A patch of aromatic rings and prolines, bordered by charged side chains, poses a double problem for a binder: it has to cover a greasy surface while accommodating polar groups that would otherwise sit in water. Here the patch belongs to a pyridoxamine 5'-phosphate oxidase family protein from Rhodococcus, and the binder is a helical minibinder of 80 residues. All structures and binding outcomes below come from computation, not measurement.

Target sequence: MVKDNVRSLHSLLSCVETVMLTTIDDHYWLISRPMMLQIDTDLQSQGILHLFAPARSRAITHIAARAAVNVSFASLTRSVSLSGTADFTTDRATVERAWHDRLDPWFPHGAAQVALIEVTIDEARLWNSPDAVAETRWHVG

Starting binder: MTIIELVAAIAKFDPDKQTPEEFLAELKRNDDGNATREDLERAYNIGLFFLNYAQEQGDEAMQAVVRRFLAWVEELLAAH

Structure prediction before any mutation:
């Protein structure tokens, strides 16, 4: 991912509360669900997006079997498609280190019962203005 | 309270203290009435996050609260 494009992605996503995470199920169907988005410095430094889900959710089951994922957001003025590979951890120390207090309102059971999902972004596509109707696309190395 | 703060309050719902209907009525009483259409759409999407979360956890009481909240936001959007 080119550094200027990563900054544009960070800026675009900083105003977004929820995204759709798409995973591959055991029948090779693409399954999407809403996820709360957390933006942190790993996006700019490593091209990694952090998401949190219940550890006993179908998203975690799917990722454990098939790492290819997509993260998307669409609005009237901005749309994003992030293709990548996901891994997850339930290690409490790792989850708690990544956990920001601003997530507390969104997770009824707190950090204790969630997994951290790390999406390494391989390709990002952005459609970010009706005045500049242009696709911005790049590969993350 | 803003509509965003109200949807966030759903995480604090305690079924031992209130029914879903009573909880939603309390949220409605605390609404500042200043939500734009965009605020309502944001709150709706956050509500969908809560609904999926509750479904994954088998939390029927939370699902009931969230569905009532989503129905209320739909009414506000229709009036907007």
């Amino acid at each position: 991912m080119v550094k200027d494009n990563v900054r544009s992605l960070h800026s675009l996503l900083s105003c977004v509360e929820t995204v759709m995470l798409t995973t591959i199920d055991d029948h090779y169907w693409l399954i999407s669900r809403p996820m709360m988005l957390q933006i942190d410095t790993d996006l700019q430094s490593q091209g990694i997006l952090h998401l949190f889900a219940p550890a006993r959710s179908r998203a975690i089951t799917h990722i454990a079997a098939r790492a290819a994922v997509n993260v998307s957001f669409a609005s009237l003025t901005r749309s994003v498609s992030l293709s990548g590979t996901a891994d997850f951890t339930t290690d409490r120390a790792t989850v708690e280190r990544a956990w920001h207090d601003r997530l507390d309102p969104w997770f009824p059971h707190g950090a204790a019962q969630v997994a951290l999902i790390e999406v390494t972004i391989d390709e990002a596509r952005l459609w970010n203005s009706p005045d500049a109707v242009a696709e911005t696309r790049w590969h993350v190395g | 309270m803003t509509i965003i703060e109200l949807v966030a309050a759903i995480a604090k719902f305690d079924p031992d203290k209130q029914t879903p209907e009573e909880f939603l009525a309390e949220l409605k009483r605390n609404d500042d009435g200043n939500a734009t259409r965009e605020d309502l759409e944001r709150a709706y999407n956050i509500g969908l996050f809560f609904l999926n979360y509750a479904q994954e956890q088998g939390d029927e009481a939370m699902q009931a609260v969230v569905r009532r909240f989503l129905a209320w936001v739909e009414e506000l959007l229709a009036a907007h």

Each design makes replacements in the baseline, the best binder so far, which at first is the starting sequence.

Q: Binder Tyr53, on helix 3, rests against target Pro54, Phe107 and Pro108. What does Tyr53His do?

A: It is predicted to be deleterious. No reliable binding arrangement emerges, but the smaller, more polar ring probably covers these nonpolar residues less well.

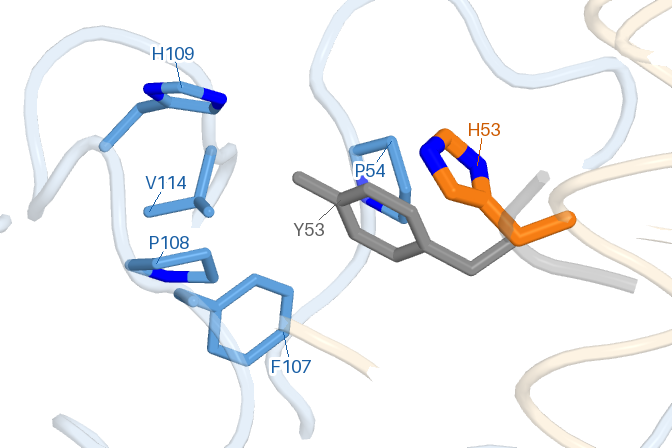
Tyr53His near target Pro54, Phe107 and Pro108, with the old side chain gray, the new one orange and target residues blue. Only one of the repeated predictions is pictured each time, with dashes for its possible hydrogen bonds; only those that persist from model to model count as bonds in the text.

Q: One turn away, binder Phe49 nestles among target Pro34, Met35, Met36, Trp106 and Phe107. How does Phe49Glu fare?

A: The prediction is strongly deleterious, and the binder cannot be placed with confidence. Burying a carboxylate in this hydrophobic pocket would likely cost it its water with little in return.

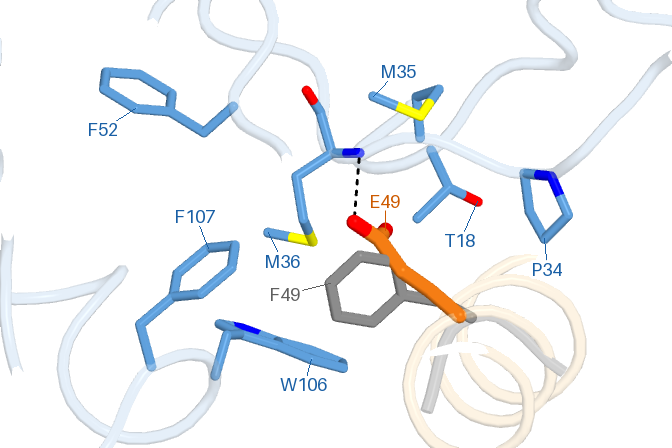
Phe49Glu with target Pro34, Met35, Met36, Trp106 and Phe107.

Q: On helix 1, binder Ala11 touches target Pro108. What follows from Ala11Ile?

A: This replacement is predicted to be deleterious. Isoleucine keeps that contact and also reaches target Pro105, so the contacts alone do not explain the result.

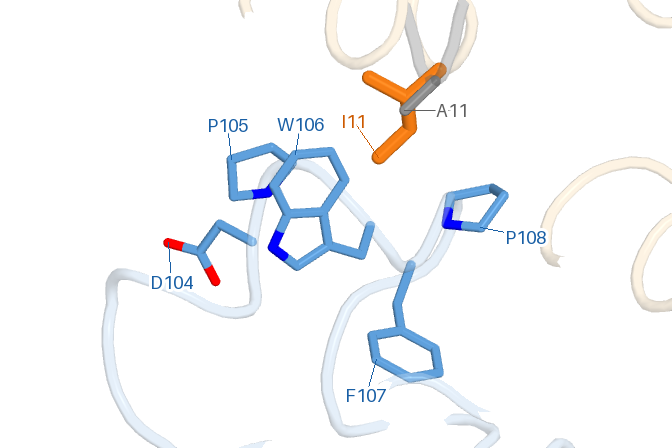
Ala11Ile beside target Pro105 and Pro108.

Q: Binder Phe49 occupies the pocket, while Glu56, also on helix 3, lies against target Ser57 and holds target Arg58 by a salt bridge and a hydrogen bond to its backbone. What about Phe49His/Glu56Ile?

A: Together they are predicted to be strongly deleterious, leaving no dependable model of the complex. A more polar ring in the pocket or the missing carboxylate could be responsible, and this design cannot separate them.

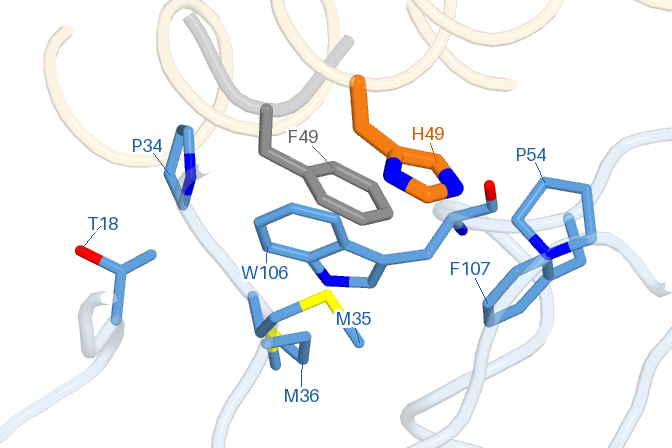
Phe49His among target Met35, Trp106 and Phe107.

Q: What if only binder Glu56, the partner of target Arg58, changes, as Glu56Asn?

A: A strongly deleterious effect is predicted, with the binding geometry uncertain. Asparagine is shorter and uncharged, so it cannot form the salt bridge and may not reach the target backbone.

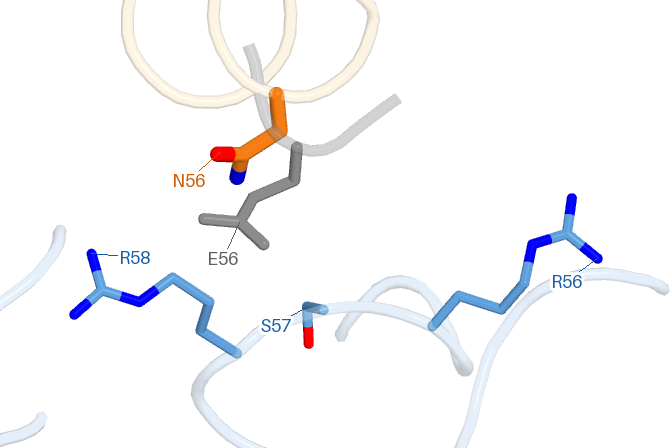
Glu56Asn with target Arg56, Ser57 and Arg58.

Q: Binder Asn45, on helix 3, grazes target Thr18, a turn from Phe49 in its pocket. How does Asn45His/Phe49Leu compare with the baseline?

A: The pair is predicted to be strongly deleterious and yields no trustworthy placement. Leucine is hydrophobic but may be a poor substitute for a flat ring, although the histidine could also contribute.

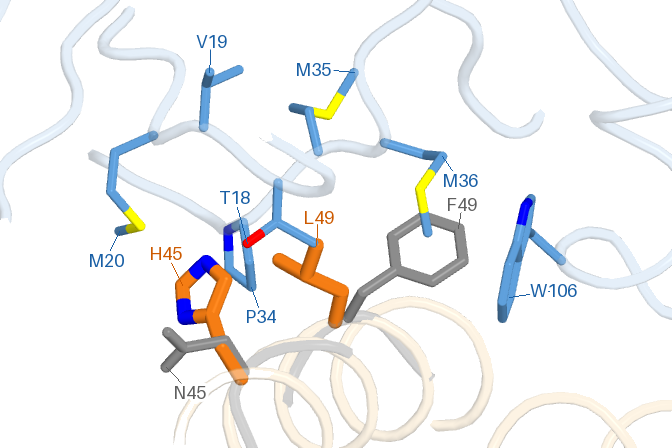
Asn45His/Phe49Leu laid onto the earlier pose, near target Thr18, Pro34 and Trp106.

Q: Binder Leu48, on helix 3, only brushes target Pro34. What is the effect of Leu48Pro?

A: It is predicted to be deleterious. Proline makes the same faint contact, but binder Phe49 loses touch with target Pro34. Lacking a backbone NH, proline may distort the helix and displace its neighbor.

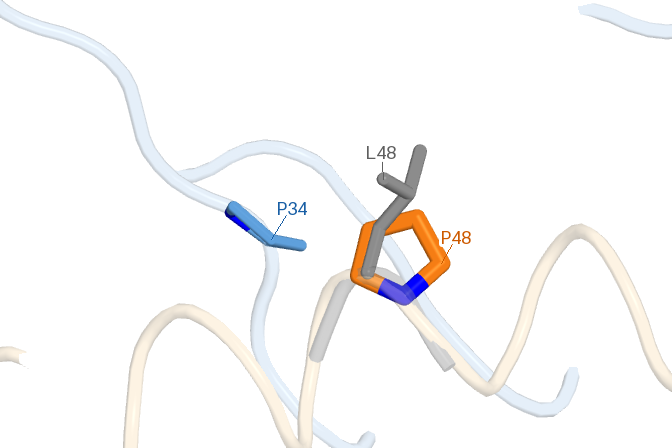
Leu48Pro beside target Pro34.

Q: Back at binder Ala11, which meets target Pro108, what does Ala11Phe bring?

A: The predicted effect is deleterious. The ring touches target Pro105 and Pro108, while binder Gln57 comes away from target Pro54. Taken with isoleucine, this suggests that bulk here interferes with how the binder settles.

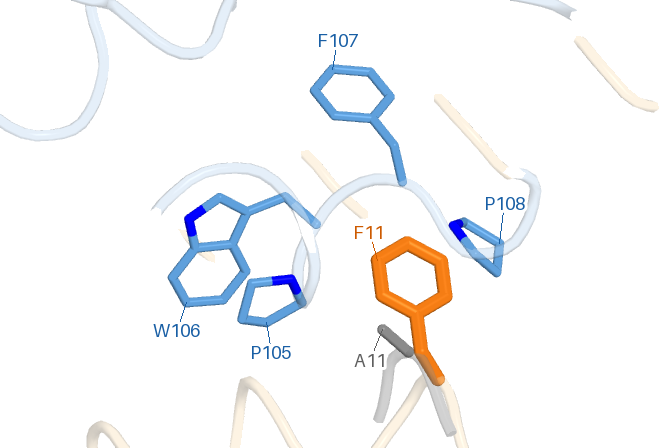
Ala11Phe alongside target Pro105 through Pro108.

Q: Binder Arg42, on helix 3, forms a salt bridge with target Glu17, and Phe49 fills the hydrophobic pocket. What happens with Arg42His/Phe49Arg?

A: This design is predicted to be strongly deleterious, and its contacts cannot be read reliably. Charge in the pocket is a plausible cause, though the two replacements are tested together.

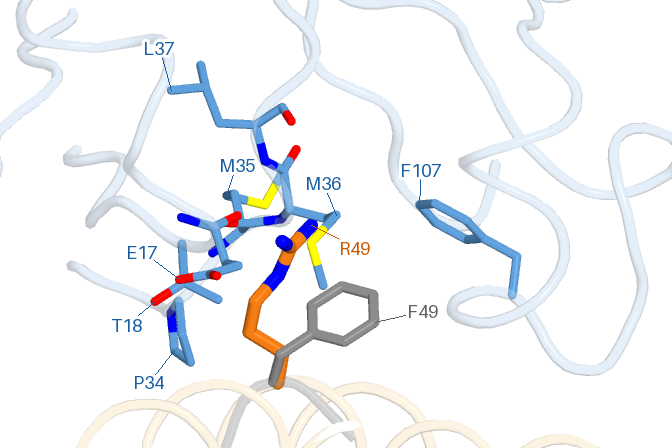
Phe49Arg laid onto the earlier pose, with target Pro34, Met35, Met36 and Phe107.

Q: Binder Gln57, on helix 3, leans on target Pro54. How does Gln57Arg fare?

A: It is predicted to be beneficial and enters the baseline. Arginine keeps target Pro54, adds contact with His109 and hydrogen bonds to Gln113. Its length probably brings these extra target partners within reach.

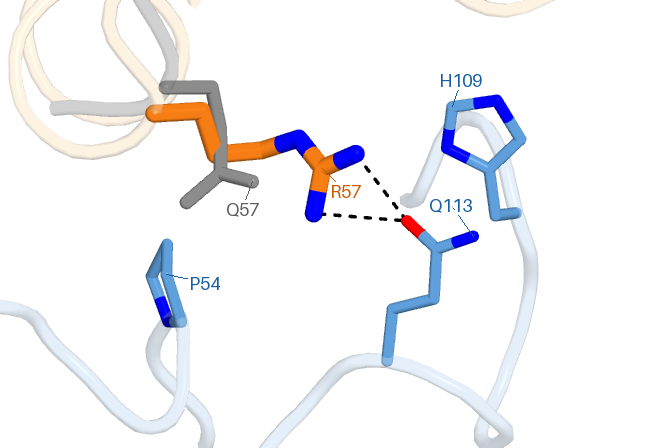
Gln57Arg with target Pro54, His109 and Gln113.

Q: In this baseline, binder Phe49 contacts target Met35, Met36, Trp106 and Phe107. What does Phe49Ile do?

A: The prediction is strongly deleterious, and no convincing complex forms in the model. Hydrophobicity alone seems insufficient, perhaps because a short, branched side chain cannot span the pocket.

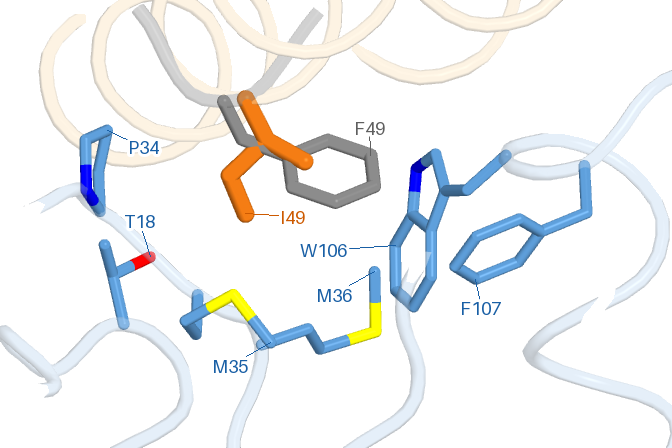
Phe49Ile amid target Met35, Met36, Trp106 and Phe107.

Q: Binder Glu56 lies against target Ser57 and Arg58, with its salt bridge and backbone hydrogen bond to the latter intact. What comes of Glu56Tyr?

A: Tyrosine is predicted to be strongly deleterious, leaving the binder's position unresolved. Like asparagine, it can hydrogen bond but lacks a negative charge, which points to the carboxylate as the useful feature.

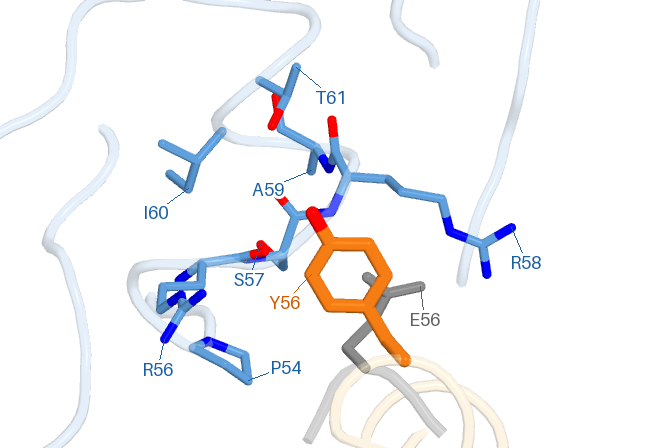
Glu56Tyr laid onto the earlier pose, near target Ser57 and Arg58.

Q: Binder Arg42 still pairs with target Glu17. What does Arg42His do by itself?

A: A beneficial effect is predicted, and the baseline now carries Arg42His/Gln57Arg. Histidine hydrogen bonds to target Glu17 and rests against both it and Trp106. The binder shifts, bringing its Ile4 and Ala8 onto target Pro105 and its Ala11 onto target His109. Meanwhile, binder Ala8, Ile46 and Phe49 part from target Trp106, Glu17 and Met36, respectively. The gain may owe as much to this reseating as to the histidine's own contacts.

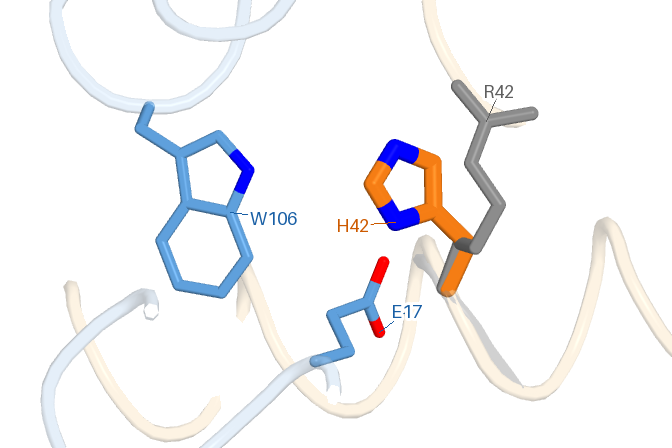
Arg42His with target Glu17 and Trp106, the old binder laid onto the new pose.

Q: Binder Lys12, on helix 1, has no consistent target partner, while His42 engages target Glu17 and Trp106. What about Lys12Asp/His42Arg?

A: The combination is predicted to be beneficial, and both replacements carry forward. Asp12 hydrogen bonds to target His109. The restored Arg42 regains its salt bridge with target Glu17 and hydrogen bonds to the backbone of target Arg102, despite the nearby like charge. Binder Asn45 settles against target Thr18, giving up its contacts with Glu17 and Trp106. Since only Asp12 distinguishes this design from the earlier Gln57Arg baseline, it likely supplies the net gain.

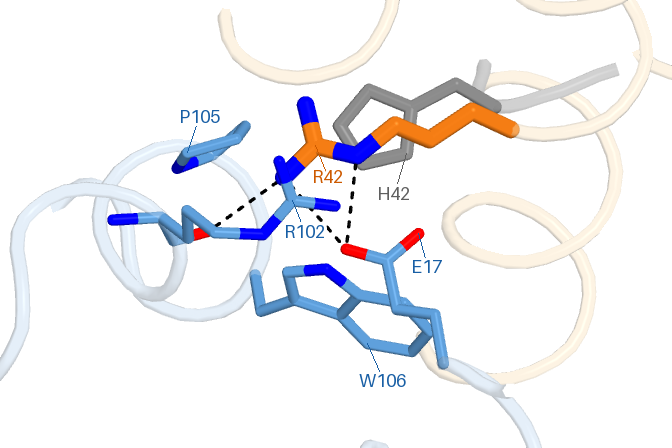
His42Arg with target Glu17, Arg102, Pro105 and Trp106.

Q: With binder Asp12 hydrogen bonded to target His109, what follows from Asp12Thr?

A: It is predicted to be strongly deleterious. Threonine finds no lasting contact, binder Ala8 leaves target Pro108, and binder Asn45 loses its hydrogen bond to target Thr18. The aspartate may therefore help position the wider interface.

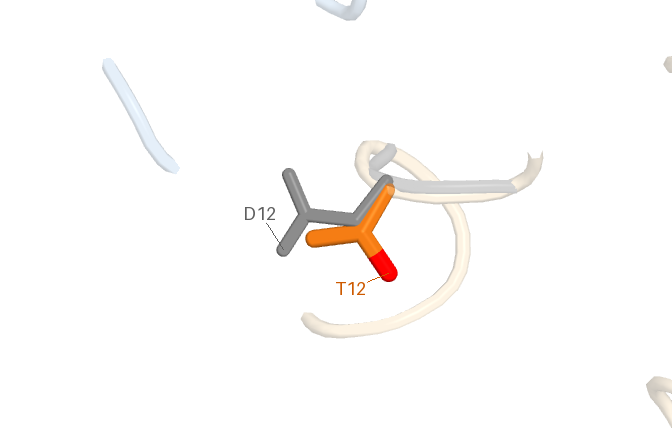
Asp12Thr, the old binder laid onto the new pose, with no target residue close enough to draw.

Q: Binder Phe49 now sits against target Met35, Trp106 and Phe107. How does Phe49Met compare?

A: Methionine is predicted to be strongly deleterious. It retains only target Trp106, suggesting that a slim, flexible chain cannot replace the ring's broad face.

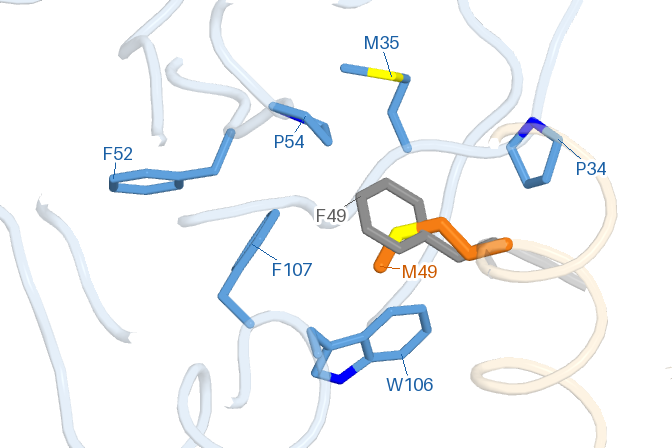
Phe49Met near target Met35, Trp106 and Phe107.

Q: Starting from those same contacts of binder Phe49, what does Phe49Glu do in the current baseline?

A: Once again the prediction is strongly deleterious, with no reliable bound arrangement. The gains elsewhere apparently cannot offset a charge in this pocket.

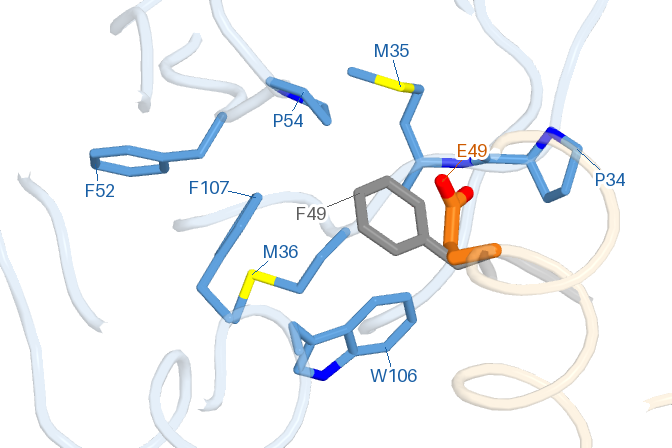
Phe49Glu laid onto the earlier pose, with target Met35, Trp106 and Phe107.

The best design overall is Lys12Asp/Gln57Arg, predicted to be far better than the starting binder.

Final sequence: MTIIELVAAIADFDPDKQTPEEFLAELKRNDDGNATREDLERAYNIGLFFLNYAQERGDEAMQAVVRRFLAWVEELLAAH

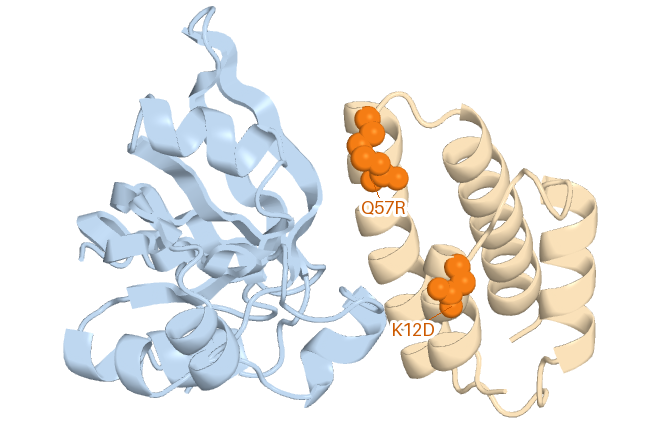
The final complex, target pale blue and binder pale orange, with the Lys12Asp/Gln57Arg side chains as orange spheres.

The predictions favor an aromatic center on binder helix 3. Phe49 meets target Met35, Trp106 and Phe107, and Tyr53 meets target Pro54 and Ser57. Binder Ile46 and Phe50, never varied, add nonpolar cover around target Trp106. On helix 1, a small alanine is preferred at position 11, next to target Pro108.

Around this center, the predictions favor carboxylates at binder positions 12 and 56, where they hydrogen bond to target His109 and the backbone of target Arg58. Arginine is favored over glutamine at position 57, although its contacts are not among those that define the final modelled interface. Position 42 can engage target Glu17 with either arginine or histidine. The changes to avoid, by these predictions, are giving up Phe49 even for an aliphatic side chain, shrinking Tyr53 to histidine, removing either carboxylate, adding bulk at position 11 and putting proline into helix 3 at position 48.